Biochemist: The target is a DUF2750 domain-containing protein from a Porticoccaceae bacterium, and the binder is a 72-residue minibinder.

Target sequence: MVPSEFIERILDQGYLWGLADSEMQHALVESLKYNETYVMPFWSKESGLAKICTDDWQDYKPVKITFDSFLDDWLVGMHNDLLLIGLDWDTDLSGEEYEPLDILEYIEGYMNGVSVE

Starting design: MRFRLNENYEVTVKFNGDYYPVVLKARNSKRADYYRFGRDGRLIGARWRRLTPEQRRLVELALRLYERLARR

Predicted structure:
Amino acid sequence: MVPSEFIERILDQGYLWGLADSEMQHALVESLKYNETYVMPFWSKESGLAKICTDDWQDYKPVKITFDSFLDDWLVGMHNDLLLIGLDWDTDLSGEEYEPLDILEYIEGYMNGVSVE
Amino acid sequence: MRFRLNENYEVTVKFNGDYYPVVLKARNSKRADYYRFGRDGRLIGARWRRLTPEQRRLVELALRLYERLARR
């Protein structure tokens, strides 16, 4: 199930958060569901993300990503990279895993549905 | 396809029909780095974590092994 609260929040605020190191390598975590597959998590809120930036992740920081670049660049790019996406994961870097194009289709349907009488 | 080429790293290689998504992971860490390699064996794009000479050699080996094994 796609998390509608995540989508509604990033649409309303116009941006979201990723987690990246000083060379802008975004966090990747091994999938719990699929072999040889990795997941890149994103968040709707910055609060609490500092708790993740310890141990192996101590060089990572929250980074702001515009909603438009998420839609236009990130979701398609992640699909091409054969990555999955995580949305509003817990601070132990765990949560549901989604196909990036499923998220893109959900957002587009949400936006188009608002415009249909 | 996952390759455990030495005690320090494992490399995951895939092919999307156009280029090779590659993930390099130190075996003693939870973090992983991703890269894109073209069919010519060169890195695609910018903003990638710099590969050390050892890491580069392992990724290149993994790509060669992928080509021999996955295309059978």
């Amino acid at each position: 199930m796609v998390p509608s609260e995540f989508i509604e929040r990033i649409l309303d605020q116009g941006y979201l958060w990723g987690l990246a190191d000083s060379e802008m390598q975004h966090a990747l975590v091994e999938s719990l569901k699929y072999n040889e597959t990795y997941v890149m998590p994103f968040w709707s809120k910055e609060s609490g993300l500092a708790k993740i930036c310890t141990d192996d992740w101590q060089d990572y920081k929250p980074v702001k990503i515009t909603f438009d670049s998420f839609l236009d660049d990130w979701l398609v790019g992640m699909h091409n990279d054969l990555l999955l996406i995580g949305l509003d994961w817990d601070t132990d870097l765990s949560g549901e895993e989604y196909e990036p194009l499923d998220i893109l289709e959900y957002i587009e349907g949400y936006m188009n549905g608002v415009s249909v009488e | 396809m996952r390759f455990r080429l030495n005690e320090n790293y494992e490399v995951t290689v895939k092919f999307n029909g156009d280029y090779y998504p590659v993930v390099l992971k130190a075996r003693n860490s939870k973090r992983a780095d991703y890269y894109r390699f073209g069919r010519d064996g060169r890195l695609i794009g910018a903003r990638w974590r710099r590969l050390t000479p050892e890491q580069r050699r392992l990724v290149e080996l993994a790509l060669r092994l992928y080509e021999r094994l996955a295309r059978r």

How does the binder sit?

Structural biologist: Its strands and loops lie against an acidic surface with hydrophobic patches. Binder Arg2, Arg31, Arg36 and Arg49 form salt bridges with target carboxylates, while binder Pro21 and Val23 cover target Leu82, Leu28 and Tyr38. All structures and outcomes here are computed, not measured. Each round is compared with the best design so far, the parent sequence. Edited residues are always the binder's, and their contact partners are the target's.

Biochemist: We begin with N16A. This loop asparagine hydrogen-bonds to the backbone of target Asn80 and rests against Leu82.

Structural biologist: The edit ranks lower and is dropped. Alanine only grazes Asn80, and its methyl group cannot replace the amide's hydrogen bond, which probably accounts for the loss.

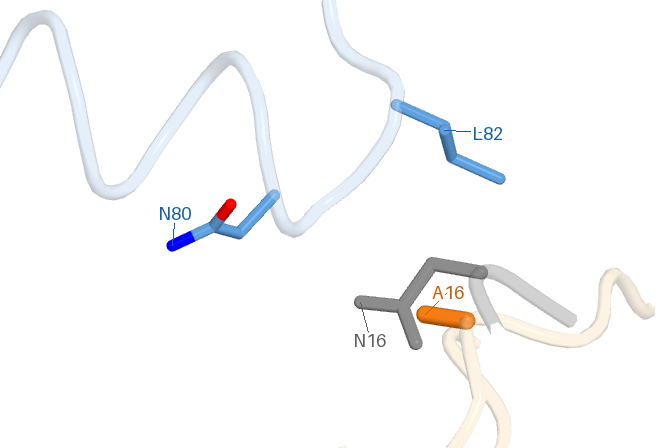
N16A beside target Asn80 and Leu82, with the old side chain gray, the new one orange and target residues blue. The close-ups each come from a single predicted structure, whose polar contacts are dashed; the text counts only contacts that most of the models share.

Biochemist: What about R2Y+R31K+R49K? Arg2 pairs with Glu30, both other arginines pair with Asp21, and Arg31 also contacts Trp57 and Tyr60.

Structural biologist: Together they are predicted to weaken binding, so the parent sequence stays. Tyr2 gives up the salt bridge, and Lys31 switches to Asp59 and loses the hydrogen bond to Tyr60. Lys49 retains Asp21. Either loss could matter.

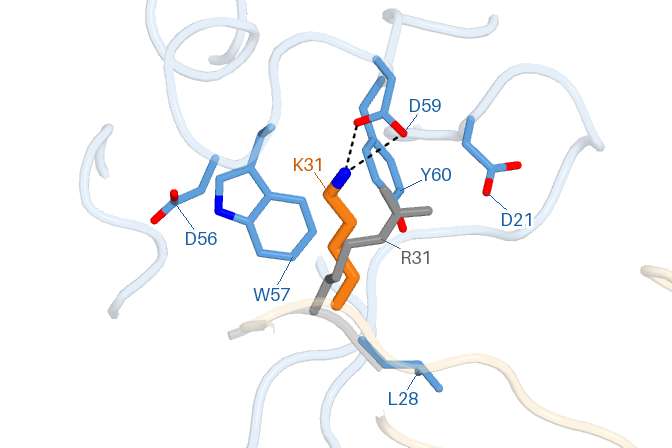
R31K with target Asp21, Trp57, Asp59 and Tyr60.

Biochemist: Next is R31Y+A32G+Y35L. Besides the Arg31 contacts, Ala32 lies against Tyr38, and Tyr35 brushes Gln25.

Structural biologist: This ranks far lower and is discarded. No reliable binding arrangement emerges, so contacts cannot explain it. Removing a charge while adding a flexible glycine may unsettle the loop.

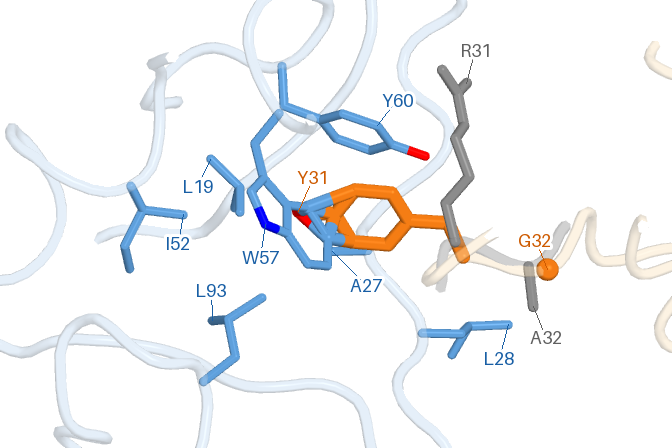
R31Y+A32G near target Leu28, Trp57 and Tyr60.

Biochemist: And T12V+K14F? Both old residues touch Glu36, and Lys14 also meets Leu82 and hydrogen-bonds to Thr37 and the Glu36 backbone.

Structural biologist: The pair is predicted to be damaging and is left behind. Val12 touches Tyr38, and Phe14 still meets Glu36 and Leu82, but neither side chain can hydrogen-bond. This edge of the site may need polar groups.

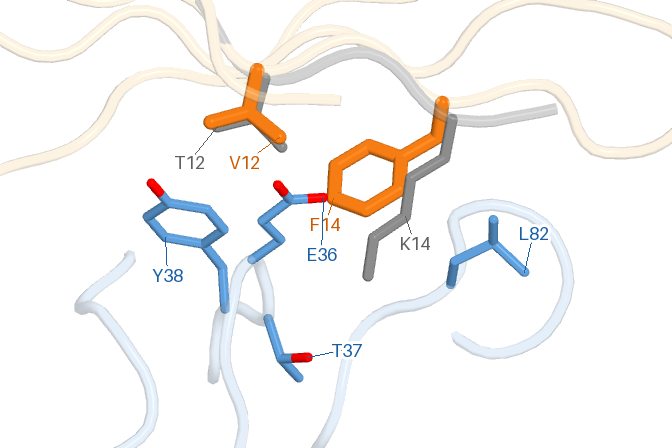
T12V+K14F with target Glu36, Thr37, Tyr38 and Leu82.

Biochemist: R2Q+Y19F+R49I changes the arginines paired with Glu30 and Asp21, and a tyrosine that touches Asn80 and hydrogen-bonds to Asp81.

Structural biologist: It ranks lower, leaving the parent sequence unchanged. Gln2 and Phe19 stay against the target and Ile49 hardly reaches it. The salt bridges and the hydroxyl's bond vanish together, so their costs cannot be separated.

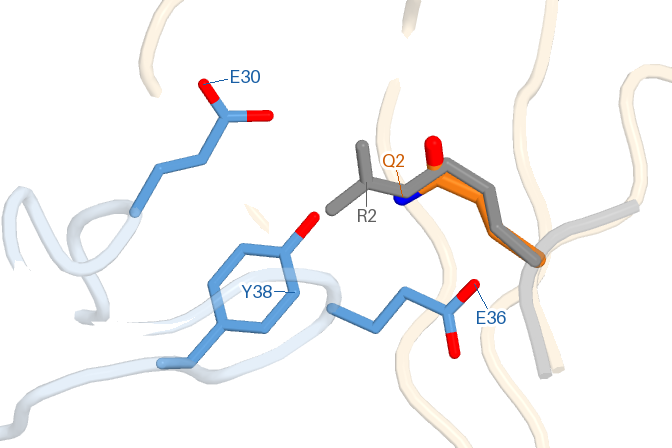
R2Q near target Glu30, Glu36 and Tyr38.

Biochemist: Then comes Y34L+W48A. Tyr34, on a strand, contacts Gln25, Leu28 and Met40, while Trp48 skims Glu23 and Gln25.

Structural biologist: These edits are predicted to strengthen binding, and both enter the parent sequence. Leu34 keeps the backbone hydrogen bond to Gln25 and settles against Asp81, while Ala48 makes no lasting contact. Less bulk may ease the fit, though the contacts offer no clear explanation.

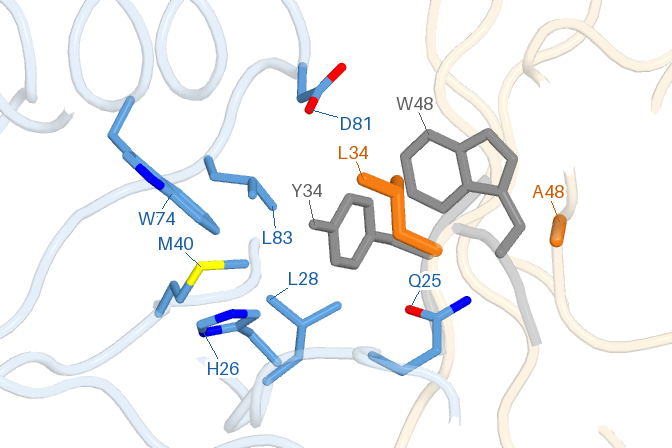
Y34L+W48A with target Gln25, Leu28, Met40 and Asp81.

Biochemist: How about P21F+S29Y? Pro21 sits against Asp81 and Leu82, and Ser29 just reaches Asp56.

Structural biologist: The combination is predicted to be severely damaging and is rejected. The complex cannot be modelled with confidence. Large rings might crowd places that suit small residues, but that is conjecture.

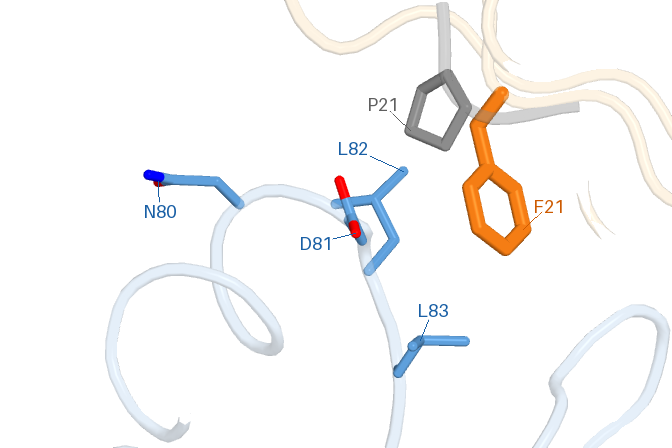
P21F beside target Asn80, Asp81, Leu82 and Leu83.

Biochemist: K30R stands alone. The loop lysine lies against Asp56 and hydrogen-bonds to it through the backbone.

Structural biologist: It ranks higher and is carried forward. Arg30 lies along Val29, Glu30 and Leu32, hydrogen-bonding to the backbones of Glu30 and Leu93. With charge unchanged, the gain probably reflects arginine's reach and its guanidinium's capacity to donate hydrogen bonds. Binder Thr12 also gains a hydrogen bond to Tyr38, although binder Arg2 and Arg31 lose their bridges to Glu30 and Asp21.

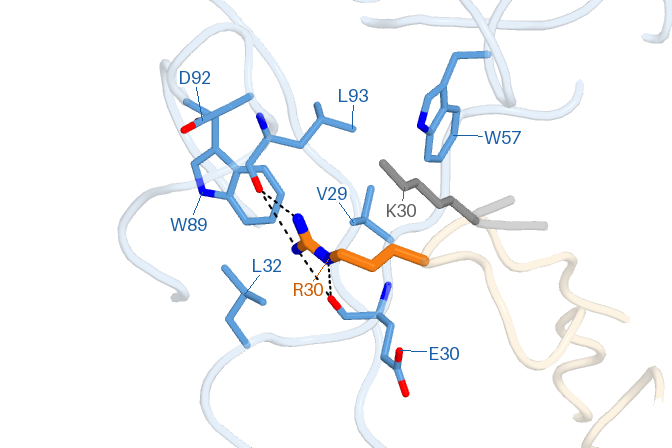
K30R with target Val29, Glu30, Leu32 and Leu93.

Biochemist: What happens with V23T+V59I? Val23 covers Leu28 and Tyr38, whereas Val59 is in the helix, without steady target contact.

Structural biologist: The pair is predicted to be tolerated, with no real gain, so it is not kept. Thr23 holds Tyr38 but loses Leu28, and Ile59 stays off the interface. Threonine's valine-like shape may suffice.

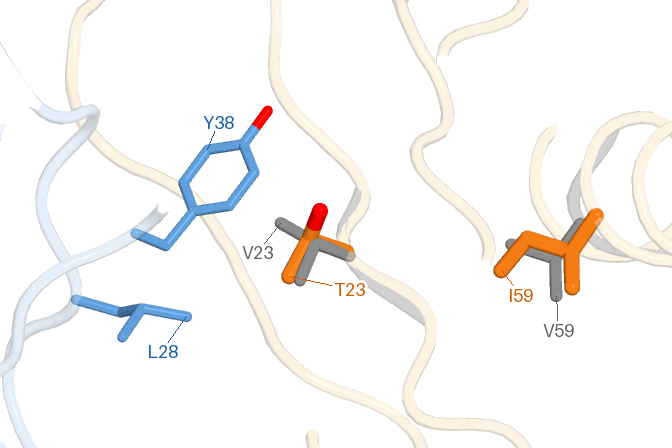
V23T+V59I, with target Leu28 and Tyr38.

Biochemist: Now A32I+A48I. Ala32 nestles against Leu28 and Tyr38, with a backbone hydrogen bond to Leu28. Ala48 grazes Gln25.

Structural biologist: That ranks lower, and both alanines stay. Ile48 remains marginal. Ile32 adds contact with Val29 but loses the backbone bond, and binder Arg30 loses Val29. The branched side chain may displace the loop.

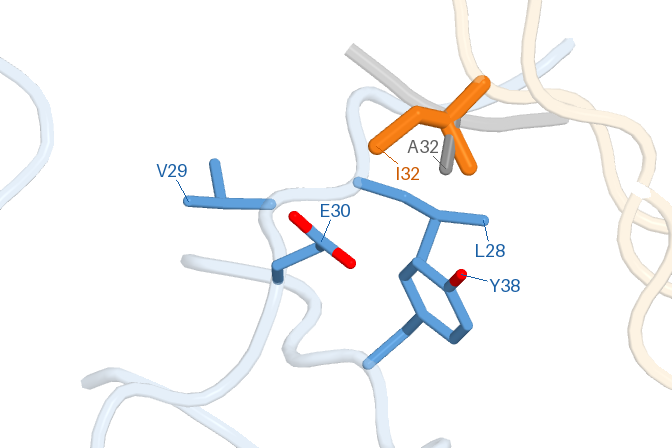
A32I with target Leu28, Val29, Glu30 and Tyr38.

Biochemist: A32E+R36G changes that alanine again, along with the arginine that bridges to Asp81.

Structural biologist: Binding is predicted to weaken sharply, so neither is adopted. Glu32 lacks the backbone bond and puts negative charge near Glu30, while Gly36 leaves Asp81 without its salt bridge. Both plausibly hurt on so acidic a surface.

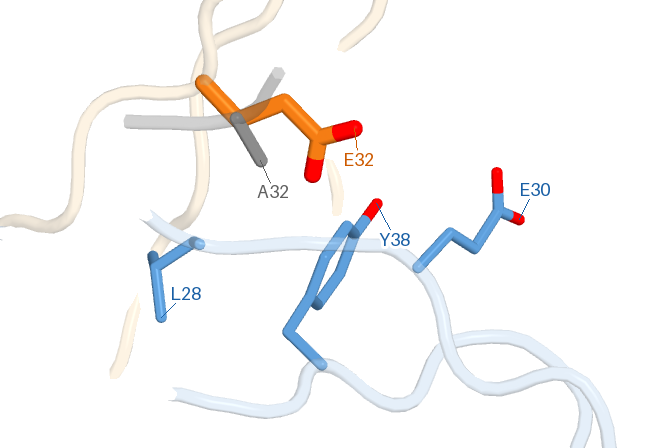
A32E near target Leu28, Glu30 and Tyr38.

Biochemist: What of R47G? This loop arginine hydrogen-bonds to Gln25 through its backbone.

Structural biologist: It ranks about level, and the parent sequence stands. Glycine makes the same bond, suggesting the side chain contributes little.

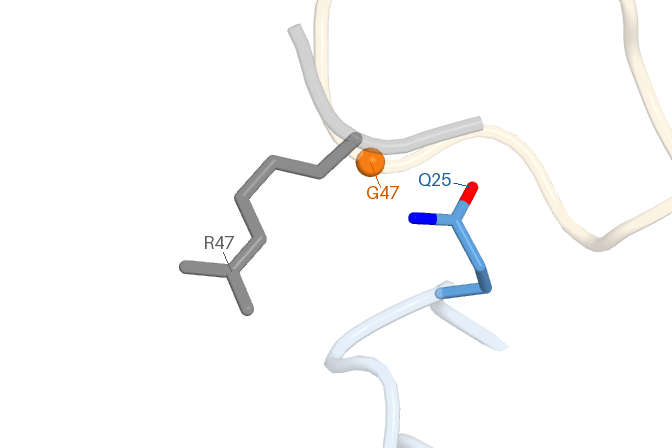
R47G beside target Gln25.

Biochemist: In R2M+N16F+R36K, Arg2 currently contacts Glu36, Asn16 bonds to the Asn80 backbone, and Arg36 pairs with Asp81.

Structural biologist: The set is predicted to be damaging and goes no further. Met2 still touches Glu36, without the backbone hydrogen bond, and Lys36 preserves the salt bridge. Phe16 spreads over His79, Asn80 and Leu82 but lacks the amide's bond. That echoes N16A, although this round does not isolate it.

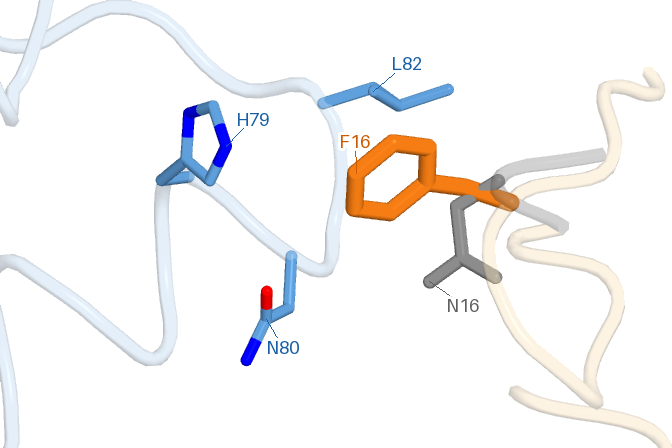
N16F with target His79, Asn80 and Leu82.

Biochemist: And R71G, near the C-terminus, where arginine has no steady target contact?

Structural biologist: The ranking is essentially unchanged, so it is not retained. Glycine makes no lasting contact either, as expected for a position outside the interface.

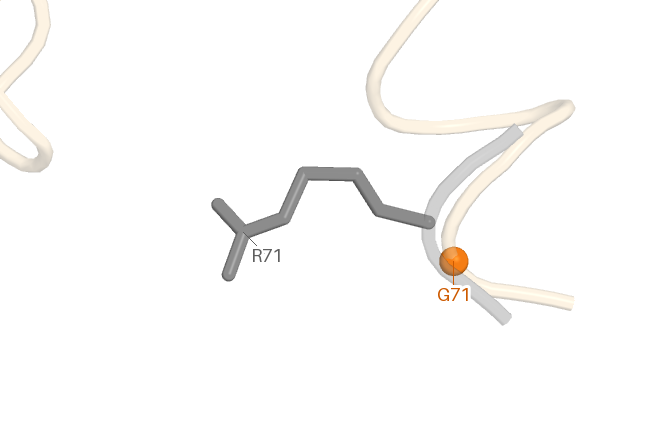
R71G, with no target residue close enough to be drawn.

Biochemist: Consider E10M+S29G+L34K. Glu10 sits near the like-charged Glu30, Ser29 now hydrogen-bonds to Asp56, and Leu34 touches Asp81.

Structural biologist: This ranks lower and is set aside. Met10 removes the repulsion, and Lys34 bridges to Asp81 while reaching Met40 and Leu83. However, Gly29 loses the Asp56 bond, and binder Thr12 loses Tyr38. Those losses, or a charge among hydrophobic residues, may outweigh the gains.

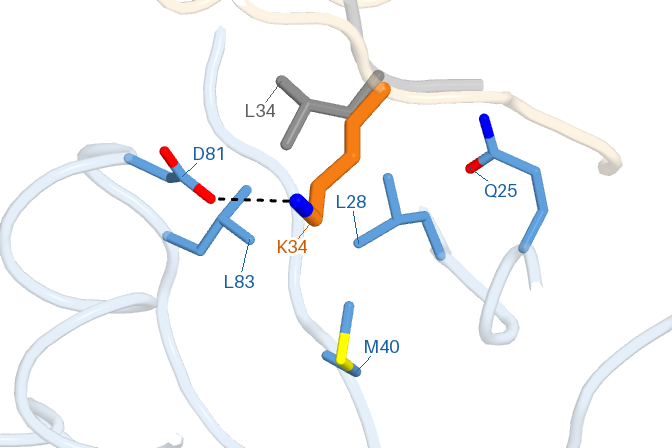
L34K with target Gln25, Met40, Asp81 and Leu83.

Biochemist: What does A48Q do, where alanine only brushes Gln25?

Structural biologist: It is predicted to be tolerated without benefit, so alanine remains. Glutamine is just as peripheral, and a new salt bridge from binder Arg49 to Glu23 brings no evident gain.

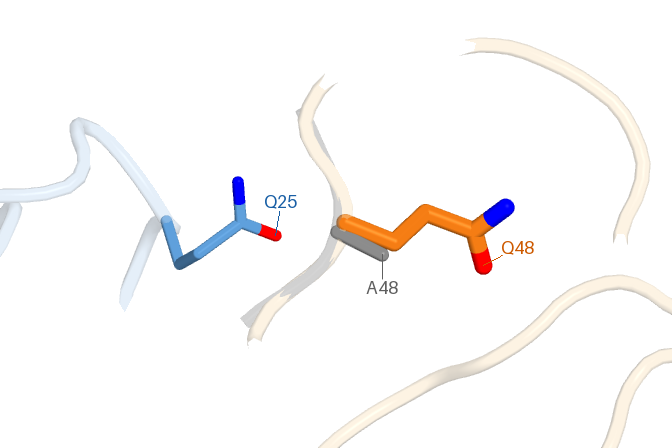
A48Q beside target Gln25.

Biochemist: Next, R2L+E67Q+R71G. Arg2 lies against Glu36 with a backbone hydrogen bond, while Glu67 and Arg71 have no steady target contact.

Structural biologist: The combination is predicted to be advantageous and becomes the parent sequence. Leu2 keeps touching Glu36 without that bond, and the others stay clear. The contacts do not explain the gain. R71G was neutral alone, which points toward R2L or E67Q without separating them.

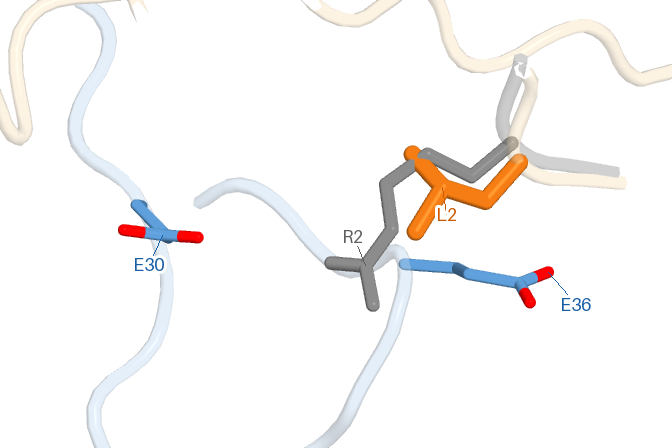
R2L near target Glu30 and Glu36.

Biochemist: And L2F+P21R+R31F? Leu2 touches Glu36, and Pro21 meets Asp81 and Leu82. Arg31 lies against Trp57, pairs with Asp59 and hydrogen-bonds to Tyr60 and the Asp56 backbone.

Structural biologist: It ranks far lower and is not kept. Phe2 stays at Glu36, and Arg21 touches Asp81 and bonds to the Leu82 backbone. Phe31 gathers hydrophobic contacts, including Val29 and Leu93, but forfeits arginine's polar ones. That trade, or extra bulk at position 21, may be responsible.

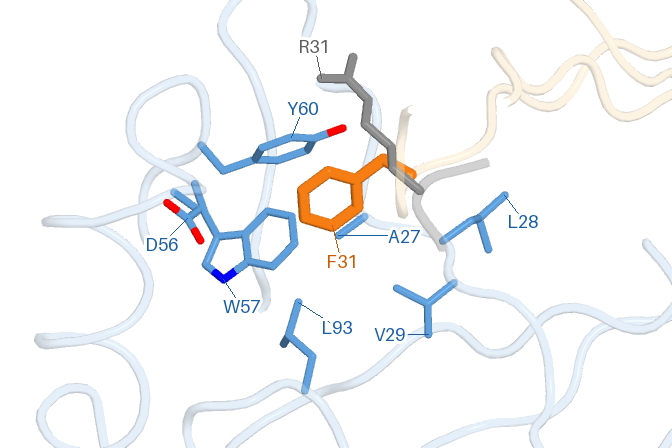
R31F with target Val29, Asp56, Trp57, Tyr60 and Leu93.

Biochemist: Which design comes out best overall?

Structural biologist: The one carrying R2L+K30R+Y34L+W48A+E67Q+R71G. It ranks far higher than the start, with a confidently predicted interface.

Final design: MLFRLNENYEVTVKFNGDYYPVVLKARNSRRADLYRFGRDGRLIGARARRLTPEQRRLVELALRLYQRLAGR

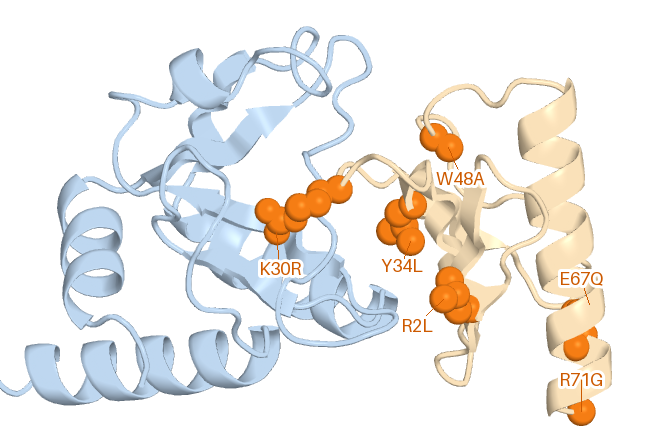
The final complex, with the target pale blue, the binder pale orange and side chains that differ from the start as orange spheres.

Biochemist: So what does this target want from a binder?

Structural biologist: The predictions favor hydrogen-bond donors and positive charges around compact nonpolar residues. Single edits support binder Arg30, reaching the backbones of target Glu30 and Leu93, and binder Asn16, bonding to the backbone of target Asn80.

Combined edits suggest the rest. Binder Arg31 suits the target's mixed acidic and aromatic patch at Asp56, Trp57, Asp59 and Tyr60, while binder Arg36 and Arg49 balance target Asp81 and Asp21. Binder Thr12, Lys14, Tyr19 and Ser29 supply hydrogen bonds. Small side chains fit at binder Pro21, over target Leu82, and at binder Val23 and Ala32, over target Leu28 and Tyr38. Leucine serves at binder positions 2 and 34, and positions 47, 48 and 71 have some latitude.

The predictions discourage bulk at binder positions 21 and 32, an added acid near target Glu30, and exchanging the polar contacts at binder positions 14, 16 and 31 for aromatic surface.